Q: The target is a NifB/NifX family molybdenum-iron cluster-binding protein, and the binder is an 86-residue minibinder. Here are the two sequences.
Target: MKVAVTYENGEVFQHFGHSEAFKLYEVEGGEVKSSEVVPTNGSGHGALAGFLRERGVEVLICGGIGAGAQNALAEAGIKLYGGVSGSADSAVQALIEGNK
Starting binder: SPEEELLNVLNDIVSDLPGIIKHLEQEVAKMPKYKKEYKGLIKKGKRLVKLYAKAKTLEEKVALAKEADKVSKEALAGIRKIKKAQ

Folding the sequences together gives this model.
Amino acid sequence: MKVAVTYENGEVFQHFGHSEAFKLYEVEGGEVKSSEVVPTNGSGHGALAGFLRERGVEVLICGGIGAGAQNALAEAGIKLYGGVSGSADSAVQALIEGNK
Amino acid sequence: SPEEELLNVLNDIVSDLPGIIKHLEQEVAKMPKYKKEYKGLIKKGKRLVKLYAKAKTLEEKVALAKEADKVSKEALAGIRKIKKAQ
Repeated sequence: MKVAVTYENGEVFQHFGHSEAFKLYEVEGGEVKSSEVVPTNGSGHGALAGFLRERGVEVLICGGIGAGAQNALAEAGIKLYGGVSGSADSAVQALIEGNK
Repeated sequence: SPEEELLNVLNDIVSDLPGIIKHLEQEVAKMPKYKKEYKGLIKKGKRLVKLYAKAKTLEEKVALAKEADKVSKEALAGIRKIKKAQ
């Protein structure tokens, strides 16, 4: 399972459309097997759902997100956990524990 | 529809701006030496939200959202600069 987090300096970034990076986590058997920080390279707002889909993302954890972006993620088949703050790594662990 | 998709993106862009401006205000409050530098940007951001709410045509909304996106990026850069100086 590939999980993305809107990411800045260890934390969940709060403004989805302005995300400059995602941290991508490979999760198998209830464990994080690997992770990497991937820059958006200037992609923003309407382009980010496609950016995530192209990279095989199945789940997104983010902070604030607009209705248009939520619709685009749903159309891309990406499950959304919004309104999250704090450590990116902790947010992924909480997601893993909640899915057990 | 293509028009509905565009409007969704424009609305998303502008809806981000109030939270970003509030965050910039909070950071400026912590380091008042930056107050004069960001006063104009904060004022412009607040004005753009009001103008967008009153916009009646797609063309007006596009122009205002482009300005709002620019202000948001400048405000985020400002937030990062102020935090780095702490």
Every structure and every outcome discussed here is a computer prediction, and none has been tested in the laboratory. The starting binder is the first parent. What happens to a mutant with D to P at position 12, in helix 1, and K to P at position 73, in helix 3?

A: Computed binding goes down by a large margin, so the parent stays. In the parent, D12 sits against the target's G66 and G68, and its side chain hydrogen-bonds to the target backbone at A67, G68 and A69. P12 loses all of that and touches only G46. K73 merely grazes the target's H18, and P73 has no lasting contact. The whole binder also shifts: N8 leaves G68, and D69 loses its hydrogen bond to H45. A likely reason is that proline has no acid group to offer the backbone, and it also tends to disrupt helices. The two changes came together, so the blame can't be divided.

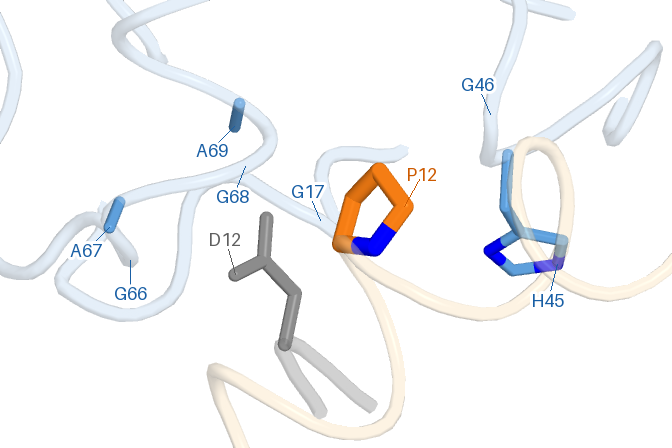
D to P at position 12, near the target's G46, G66, A67, G68 and A69; the old side chain is gray, the new one orange and the target's residues blue. Only one of the repeated predictions is pictured each time, with dashes for its possible hydrogen bonds; the text goes by what most predictions agree on, which may be fewer bonds.

Q: Staying with the starting binder, what about D to E at position 16 and K to A at position 22, both in helix 1?

A: This mutant is predicted to bind more tightly, and it becomes the new parent, carrying E16 and A22. D16 only rests against the target's H18. E16 hydrogen-bonds to the target backbone at F16 and G17, and also bonds to and packs against H45. Position 22 has no steady target contact before or after. The gain comes at a price, since N8 loses G68 and D69 loses its hydrogen bond to H45. The inference is that glutamate keeps the negative charge while its longer side chain reaches more partners. The contacts point to position 16, though no mutant tests it alone.

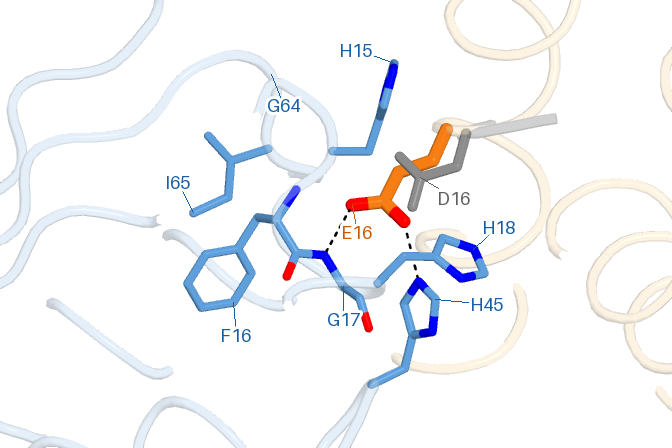
D to E at position 16, with the target's F16, G17, H18 and H45 among the residues drawn.

Q: On that new parent, try two changes in helix 3: L to F at position 76 and R to E at position 80.

A: By the model, this mutant is far less likely to bind, and the parent is kept. L76 packs on the target's F13 and H18; F76 still does, and adds H15. The trouble shows more clearly at position 80, where R80 forms a salt bridge with the target's E8 and E80 puts a second negative charge beside it. Repulsion between like charges probably contributes. Even so, F76 came along with it, and its extra contact doesn't prove it harmless.

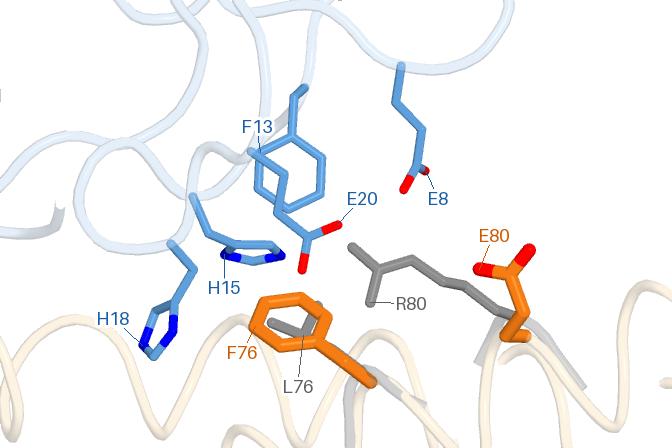
L to F at position 76 and R to E at position 80, near the target's E8, F13, H15, H18 and E20.

Q: Same parent: D to M at position 12, with L to T at position 76.

A: Computed binding falls steeply, and the parent stands. M12 packs on the target's H45, G46, G68 and A69, so it has plenty to touch, but the hydrogen bonds D12 made to the backbone of A67, G68 and A69 are gone. T76 keeps F13 and loses H18. The binder's H23 picks up contact with H15, which doesn't rescue the mutant. Perhaps methionine's greasy side chain cannot replace the polar bonds of an acid. The smaller, more polar threonine may also cost something, and the two effects can't be separated.

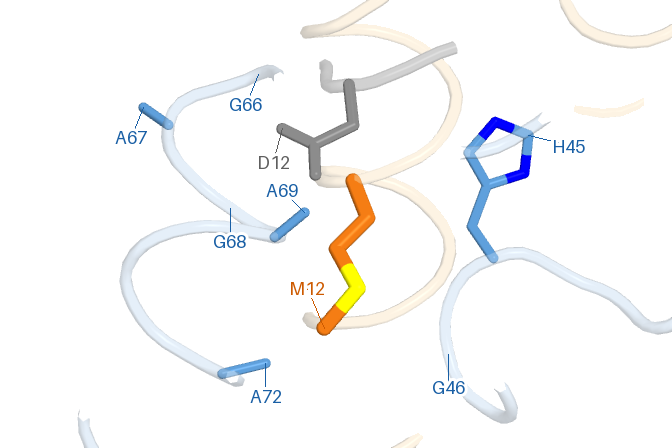
D to M at position 12, with the target's H45, G46, G66, G68 and A69 among the residues drawn.

Q: Now two changes in helix 1 of that parent: E to T at position 16 and I to S at position 20.

A: The mutant is predicted to bind much more weakly, so nothing is carried forward. The model finds no placement it trusts, which means the new contacts cannot be read. What was at stake is clear: E16 bonds to the backbone of the target's F16 and G17 and to H45, while I20 packs on H15. Both replacements are smaller, and threonine lacks glutamate's charge and reach. That may explain the drop, but only for the pair.

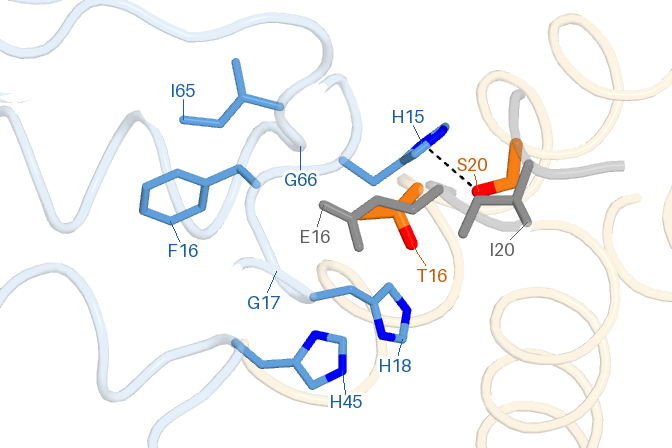
E to T at position 16 and I to S at position 20, near the target's H15, F16, G17, H18 and H45.

Q: Back in helix 3, what do D to T at position 69 and R to H at position 80 do?

A: Computed binding goes down, plainly though not drastically, and the parent remains. H80 still hydrogen-bonds to the target's E8 and packs against it, in place of R80's salt bridge. D69 grazes H18 and H45, and T69 holds neither steadily. Elsewhere, E16 loses its bond to the backbone of F16, and K73 leaves H18. Histidine is often uncharged, so it may answer E8 less strongly than arginine does. The share due to position 69 is unknown.

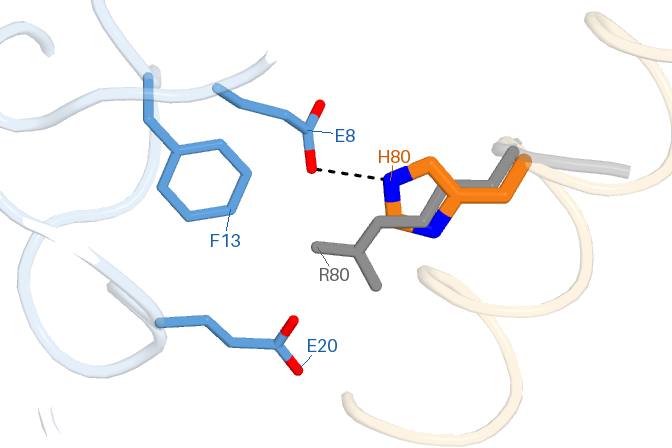
R to H at position 80, near the target's E8, F13 and E20.

Q: Same parent, same helix: L to I at position 76 and R to S at position 80?

A: This one is far less likely to bind, according to the model, and the parent holds. I76 covers the target's F13 and H18 as L76 did, and reaches H15 too. S80 has no steady contact, so the salt bridge with E8 disappears. Across the interface, D12 loses its contact with G66 and its bond to the backbone of A67. The binder's H23 gains contacts with Q14 and H15, again without rescue. Serine is short and uncharged, so the lost charge pairing is a reasonable suspect, but isoleucine isn't cleared.

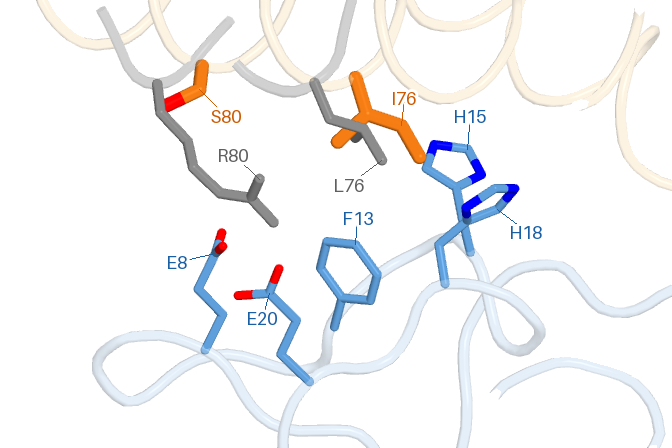
L to I at position 76 and R to S at position 80, near the target's E8, F13, H15, H18 and E20.

Q: And neighbours in helix 1: D to H at position 12 with I to L at position 13?

A: Predicted binding is much weaker, and the parent is unchanged. No reliable pose comes out, so only the old contacts can be discussed. D12 bonds to the backbone of the target's A67, G68 and A69, and I13 packs on H45. Histidine is bulkier than aspartate and lacks its negative charge, which may spoil the fit by the glycines. Leucine is a mild swap, yet this pair doesn't show whether it is tolerated.

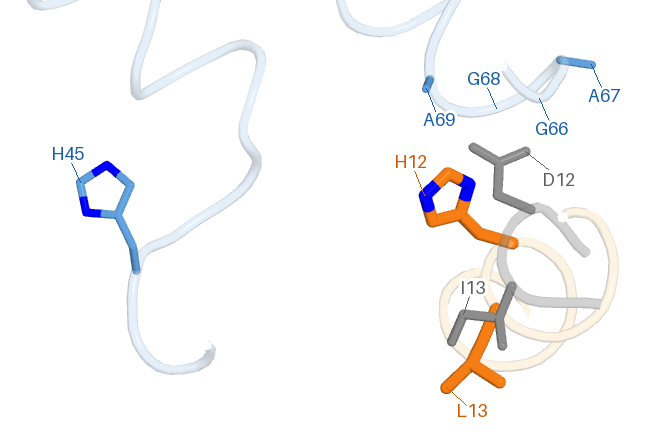
D to H at position 12 and I to L at position 13, near the target's H45, G66, A67, G68 and A69.

Q: Suppose the acid is kept: D to E at position 12, with L to F at position 76.

A: Computed binding still drops sharply, and the parent stays in place. The model gives no dependable pose, so whether E12 keeps any of D12's bonds to the backbone of A67, G68 and A69 is unknown. Nor can F76 be compared with L76, which packs on the target's F13 and H18. Glutamate has the same charge as aspartate but is longer, so size may matter at position 12. With F76 present too, that remains a suspicion.

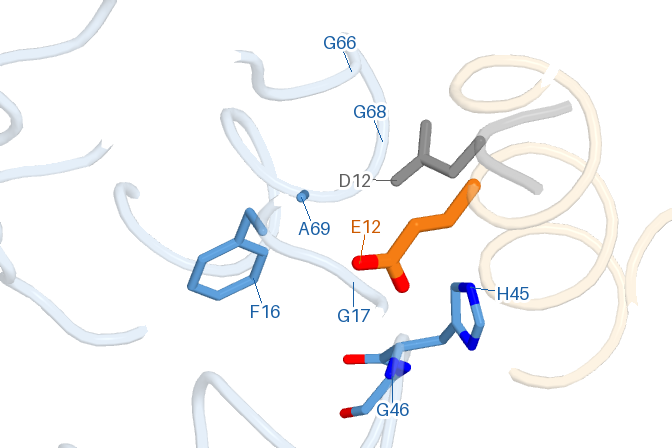
D to E at position 12, with the target's H45, G46, G66, G68 and A69 among the residues drawn.

Q: What about two tyrosines, I to Y at position 13 and L to Y at position 76?

A: The mutant is predicted to bind far more weakly, and the parent is retained. Once more the model cannot settle the binder on the target. In the parent, I13 packs on H45 and L76 on F13 and H18, both as compact greasy side chains. Tyrosine is larger and carries a polar hydroxyl, so crowding is possible at either place. Which tyrosine does more damage can't be told.

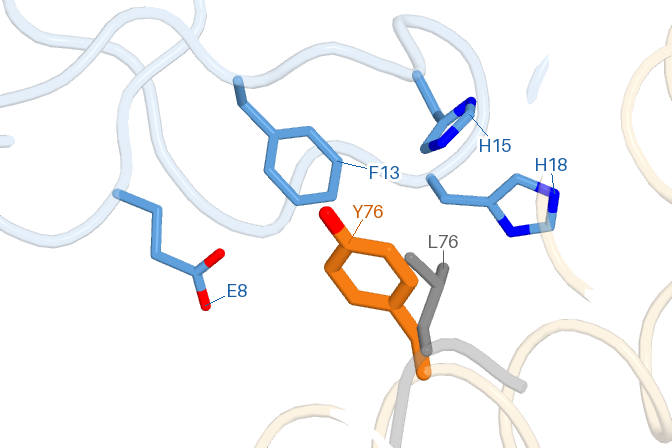
L to Y at position 76, near the target's E8, F13, H15 and H18.

Q: Next, D to E at position 12 together with I to K at position 20, both in helix 1.

A: By the model, binding becomes far less likely, and the parent is not replaced. The predicted pose is too uncertain to read. D12's bonds to the backbone of the target's A67, G68 and A69 are at risk, as is I20's packing on H15. Lysine puts a positive charge where a greasy side chain sat, a plausible source of harm. E12 was present as well, so this does not settle the question of its length.

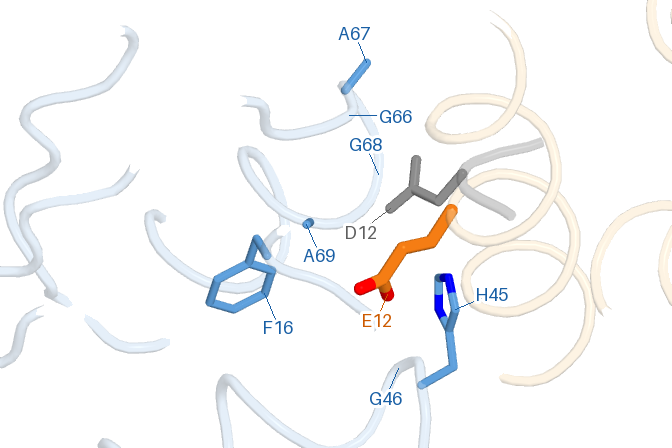
D to E at position 12, with the target's H45, G46, G66, A67, G68 and A69 among the residues drawn.

Q: Still on that parent, E to S at position 16 and R to A at position 80?

A: Computed binding goes down a great deal, and the parent survives. S16 only brushes the target's H18, whereas E16 bonds to the backbone of F16 and G17 and to H45. A80 has no steady contact, so the salt bridge with E8 is lost. D69 regains a hydrogen bond to H45, but V9 leaves H45, S72 leaves H18 and L76 leaves F13. Both new side chains are short and uncharged, which probably explains the missing contacts. Their separate costs are unknown.

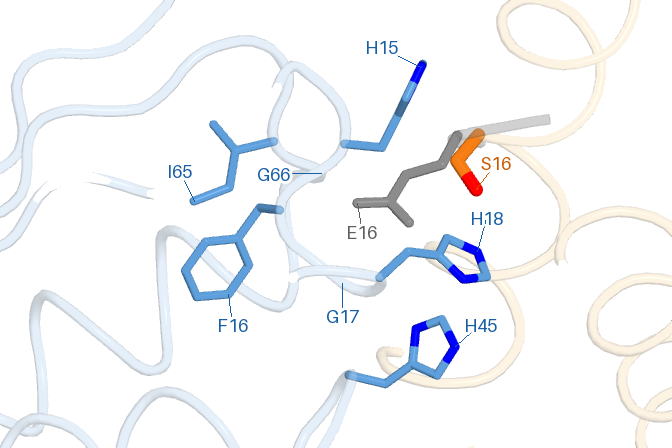
E to S at position 16, with the target's H15, F16, G17, H18 and H45 among the residues drawn.

Q: Now E to Q at position 4 and P to G at position 18, again in helix 1.

A: This mutant is predicted to bind more tightly and becomes the parent, adding Q4 and G18 to E16 and A22. Neither position touches the target steadily, before or after, so direct contacts do not explain the gain. The differences lie elsewhere: N8 packs on the target's G68, I20 adds H18 to H15, and the binder's H23 hydrogen-bonds to H15. E16 stops packing on H45 but keeps its hydrogen bond there. The two changes may act through the binder's own shape, but neither can be singled out.

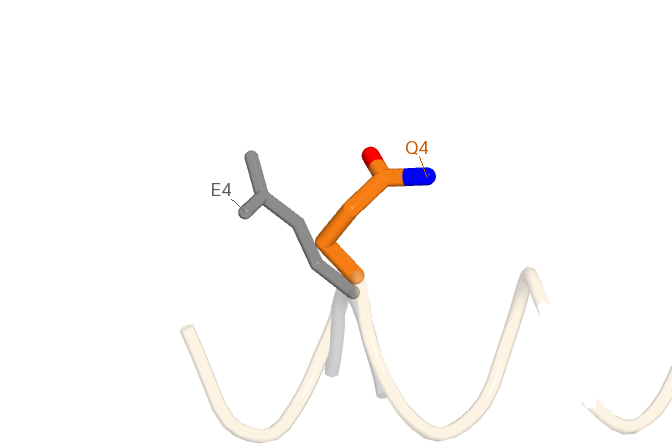
E to Q at position 4, with no target residue close enough to be drawn.

Q: Starting from this newer parent, E to K at position 16 and I to V at position 20?

A: Computed binding collapses, and the parent stays. No credible pose emerges. E16 had been bonding to the backbone of the target's G17 and to H45, and I20 had been packing on H15 and H18. Lysine reverses the charge at position 16, the more drastic of the two changes on paper. Valine is merely a little smaller than isoleucine, but its effect is not isolated.

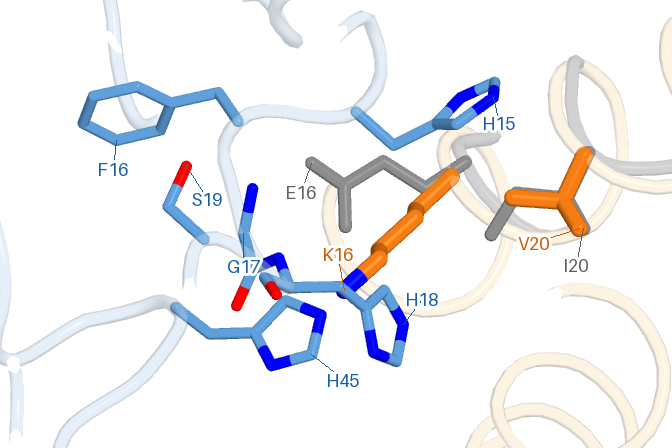
E to K at position 16 and I to V at position 20, laid onto the earlier design's pose, near the target's H15, F16, G17, H18 and H45.

Q: Same parent: I to N at position 13 and I to L at position 20.

A: The prediction is much weaker binding, and the parent is kept. The contacts look deceptively good. N13 still packs on the target's H45 and gains a hydrogen bond to it, while L20 covers H15 and H18 just as I20 did. The one listed loss is L76's packing on H18. Swapping a greasy side chain for a polar one at position 13 may cost more than the new bond returns, but the contacts alone don't account for so large a fall.

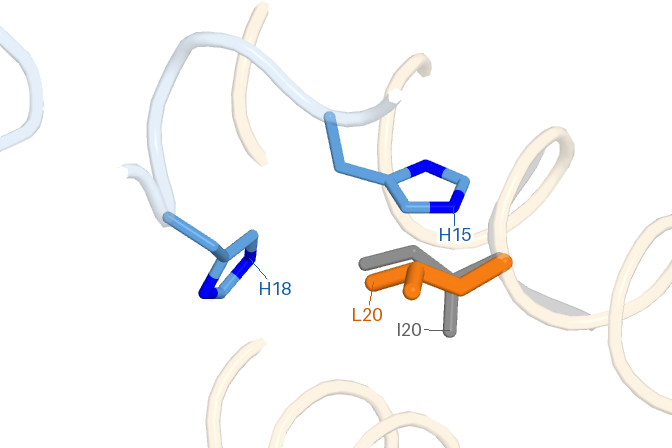
I to L at position 20, near the target's H15 and H18.

Q: Then E to K at position 16 with L to D at position 76?

A: The model rates this mutant far less likely to bind, and the parent is untouched. It offers no pose worth interpreting. The parent's E16 bonds to the backbone of G17 and to H45, and its L76 packs on F13, H15 and H18. One change reverses a charge; the other puts a charge in a greasy contact. Either could plausibly hurt, and the pair can't say which matters more.

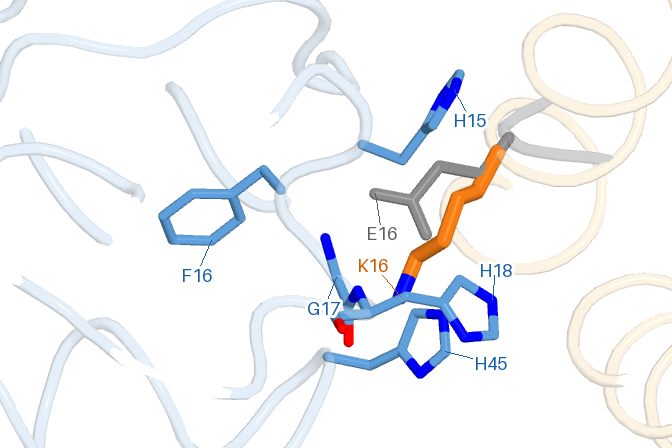
E to K at position 16, laid onto the earlier design's pose, near the target's H15, F16, G17, H18 and H45.

Q: And D to F at position 12 with G to N at position 19, in helix 1?

A: Computed binding goes down heavily, and the parent stands. F12 packs on the target's F16, H45, I65, G66 and A69, a broader set than D12 touches, but it makes none of D12's bonds to the backbone of A67, G68 and A69. N8 also loses G68. N19 grazes H15 just as G19 did. The likely lesson is that a big aromatic surface doesn't make up for the lost polar bonds, with a small doubt left by position 19.

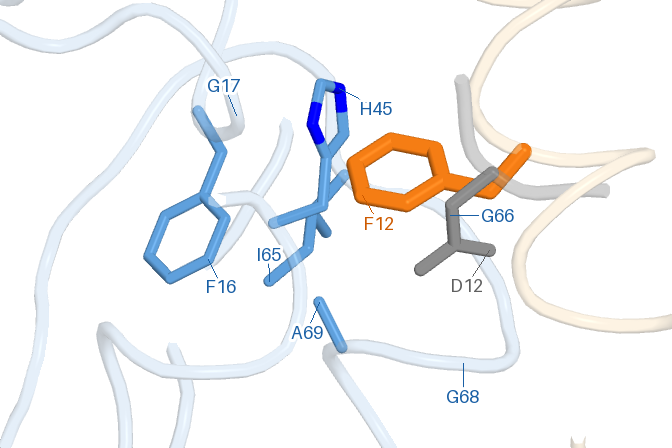
D to F at position 12, near the target's F16, G17, H45, I65, G66, G68 and A69.

Q: Which design ends up best?

A: The parent from the last comparison, which differs from the starting binder by E4Q, D16E, P18G and K22A. It is predicted to bind far more tightly than the start, with a confidently modelled interface.
Final binder: SPEQELLNVLNDIVSELGGIIAHLEQEVAKMPKYKKEYKGLIKKGKRLVKLYAKAKTLEEKVALAKEADKVSKEALAGIRKIKKAQ

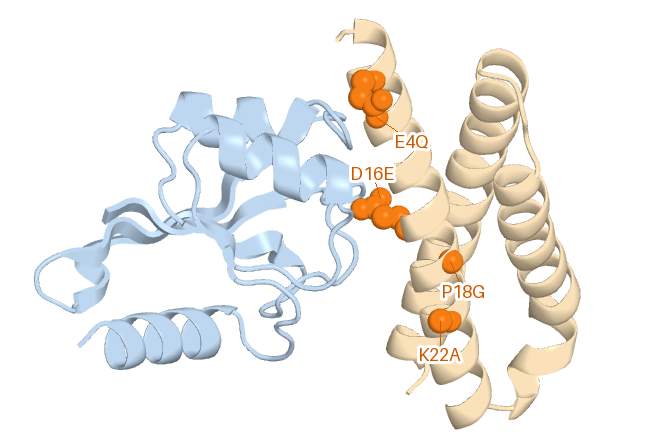
The whole final complex, with the target in pale blue, the binder in pale orange and the side chains that differ from the start as orange spheres.

Q: So what does this target want from a binder?

A: The predictions favor a short acid at position 12, where D12 bonds to the target backbone at A67, G68 and A69. Proline, methionine, histidine, phenylalanine and even glutamate all fare far worse there, though always alongside another change. Position 16 favors a longer acid: glutamate replaced aspartate in a better mutant, while threonine, serine and lysine came with large losses.

Positions 13, 20 and 76 carry the greasy contacts with the target's H45, with H15 and H18, and with F13, H15 and H18. Keeping isoleucine, isoleucine and leucine is the safest reading. Polar, charged or bulkier replacements appear only in losing mutants, but so do close relatives such as leucine or valine, whose own effects were never isolated.

Position 80 favors a positive charge facing E8. Glutamate, serine and alanine accompany large losses, and histidine a more moderate one. N8, H23, S72 and K83 also touch the target in the final model, K83 through a salt bridge with E11, but none of them was varied.

Two cautions follow. More contacts do not guarantee better predicted binding, as M12, F12 and N13 show. And positions away from the interface can still matter, since changing positions 4 and 18 together helped without either touching the target.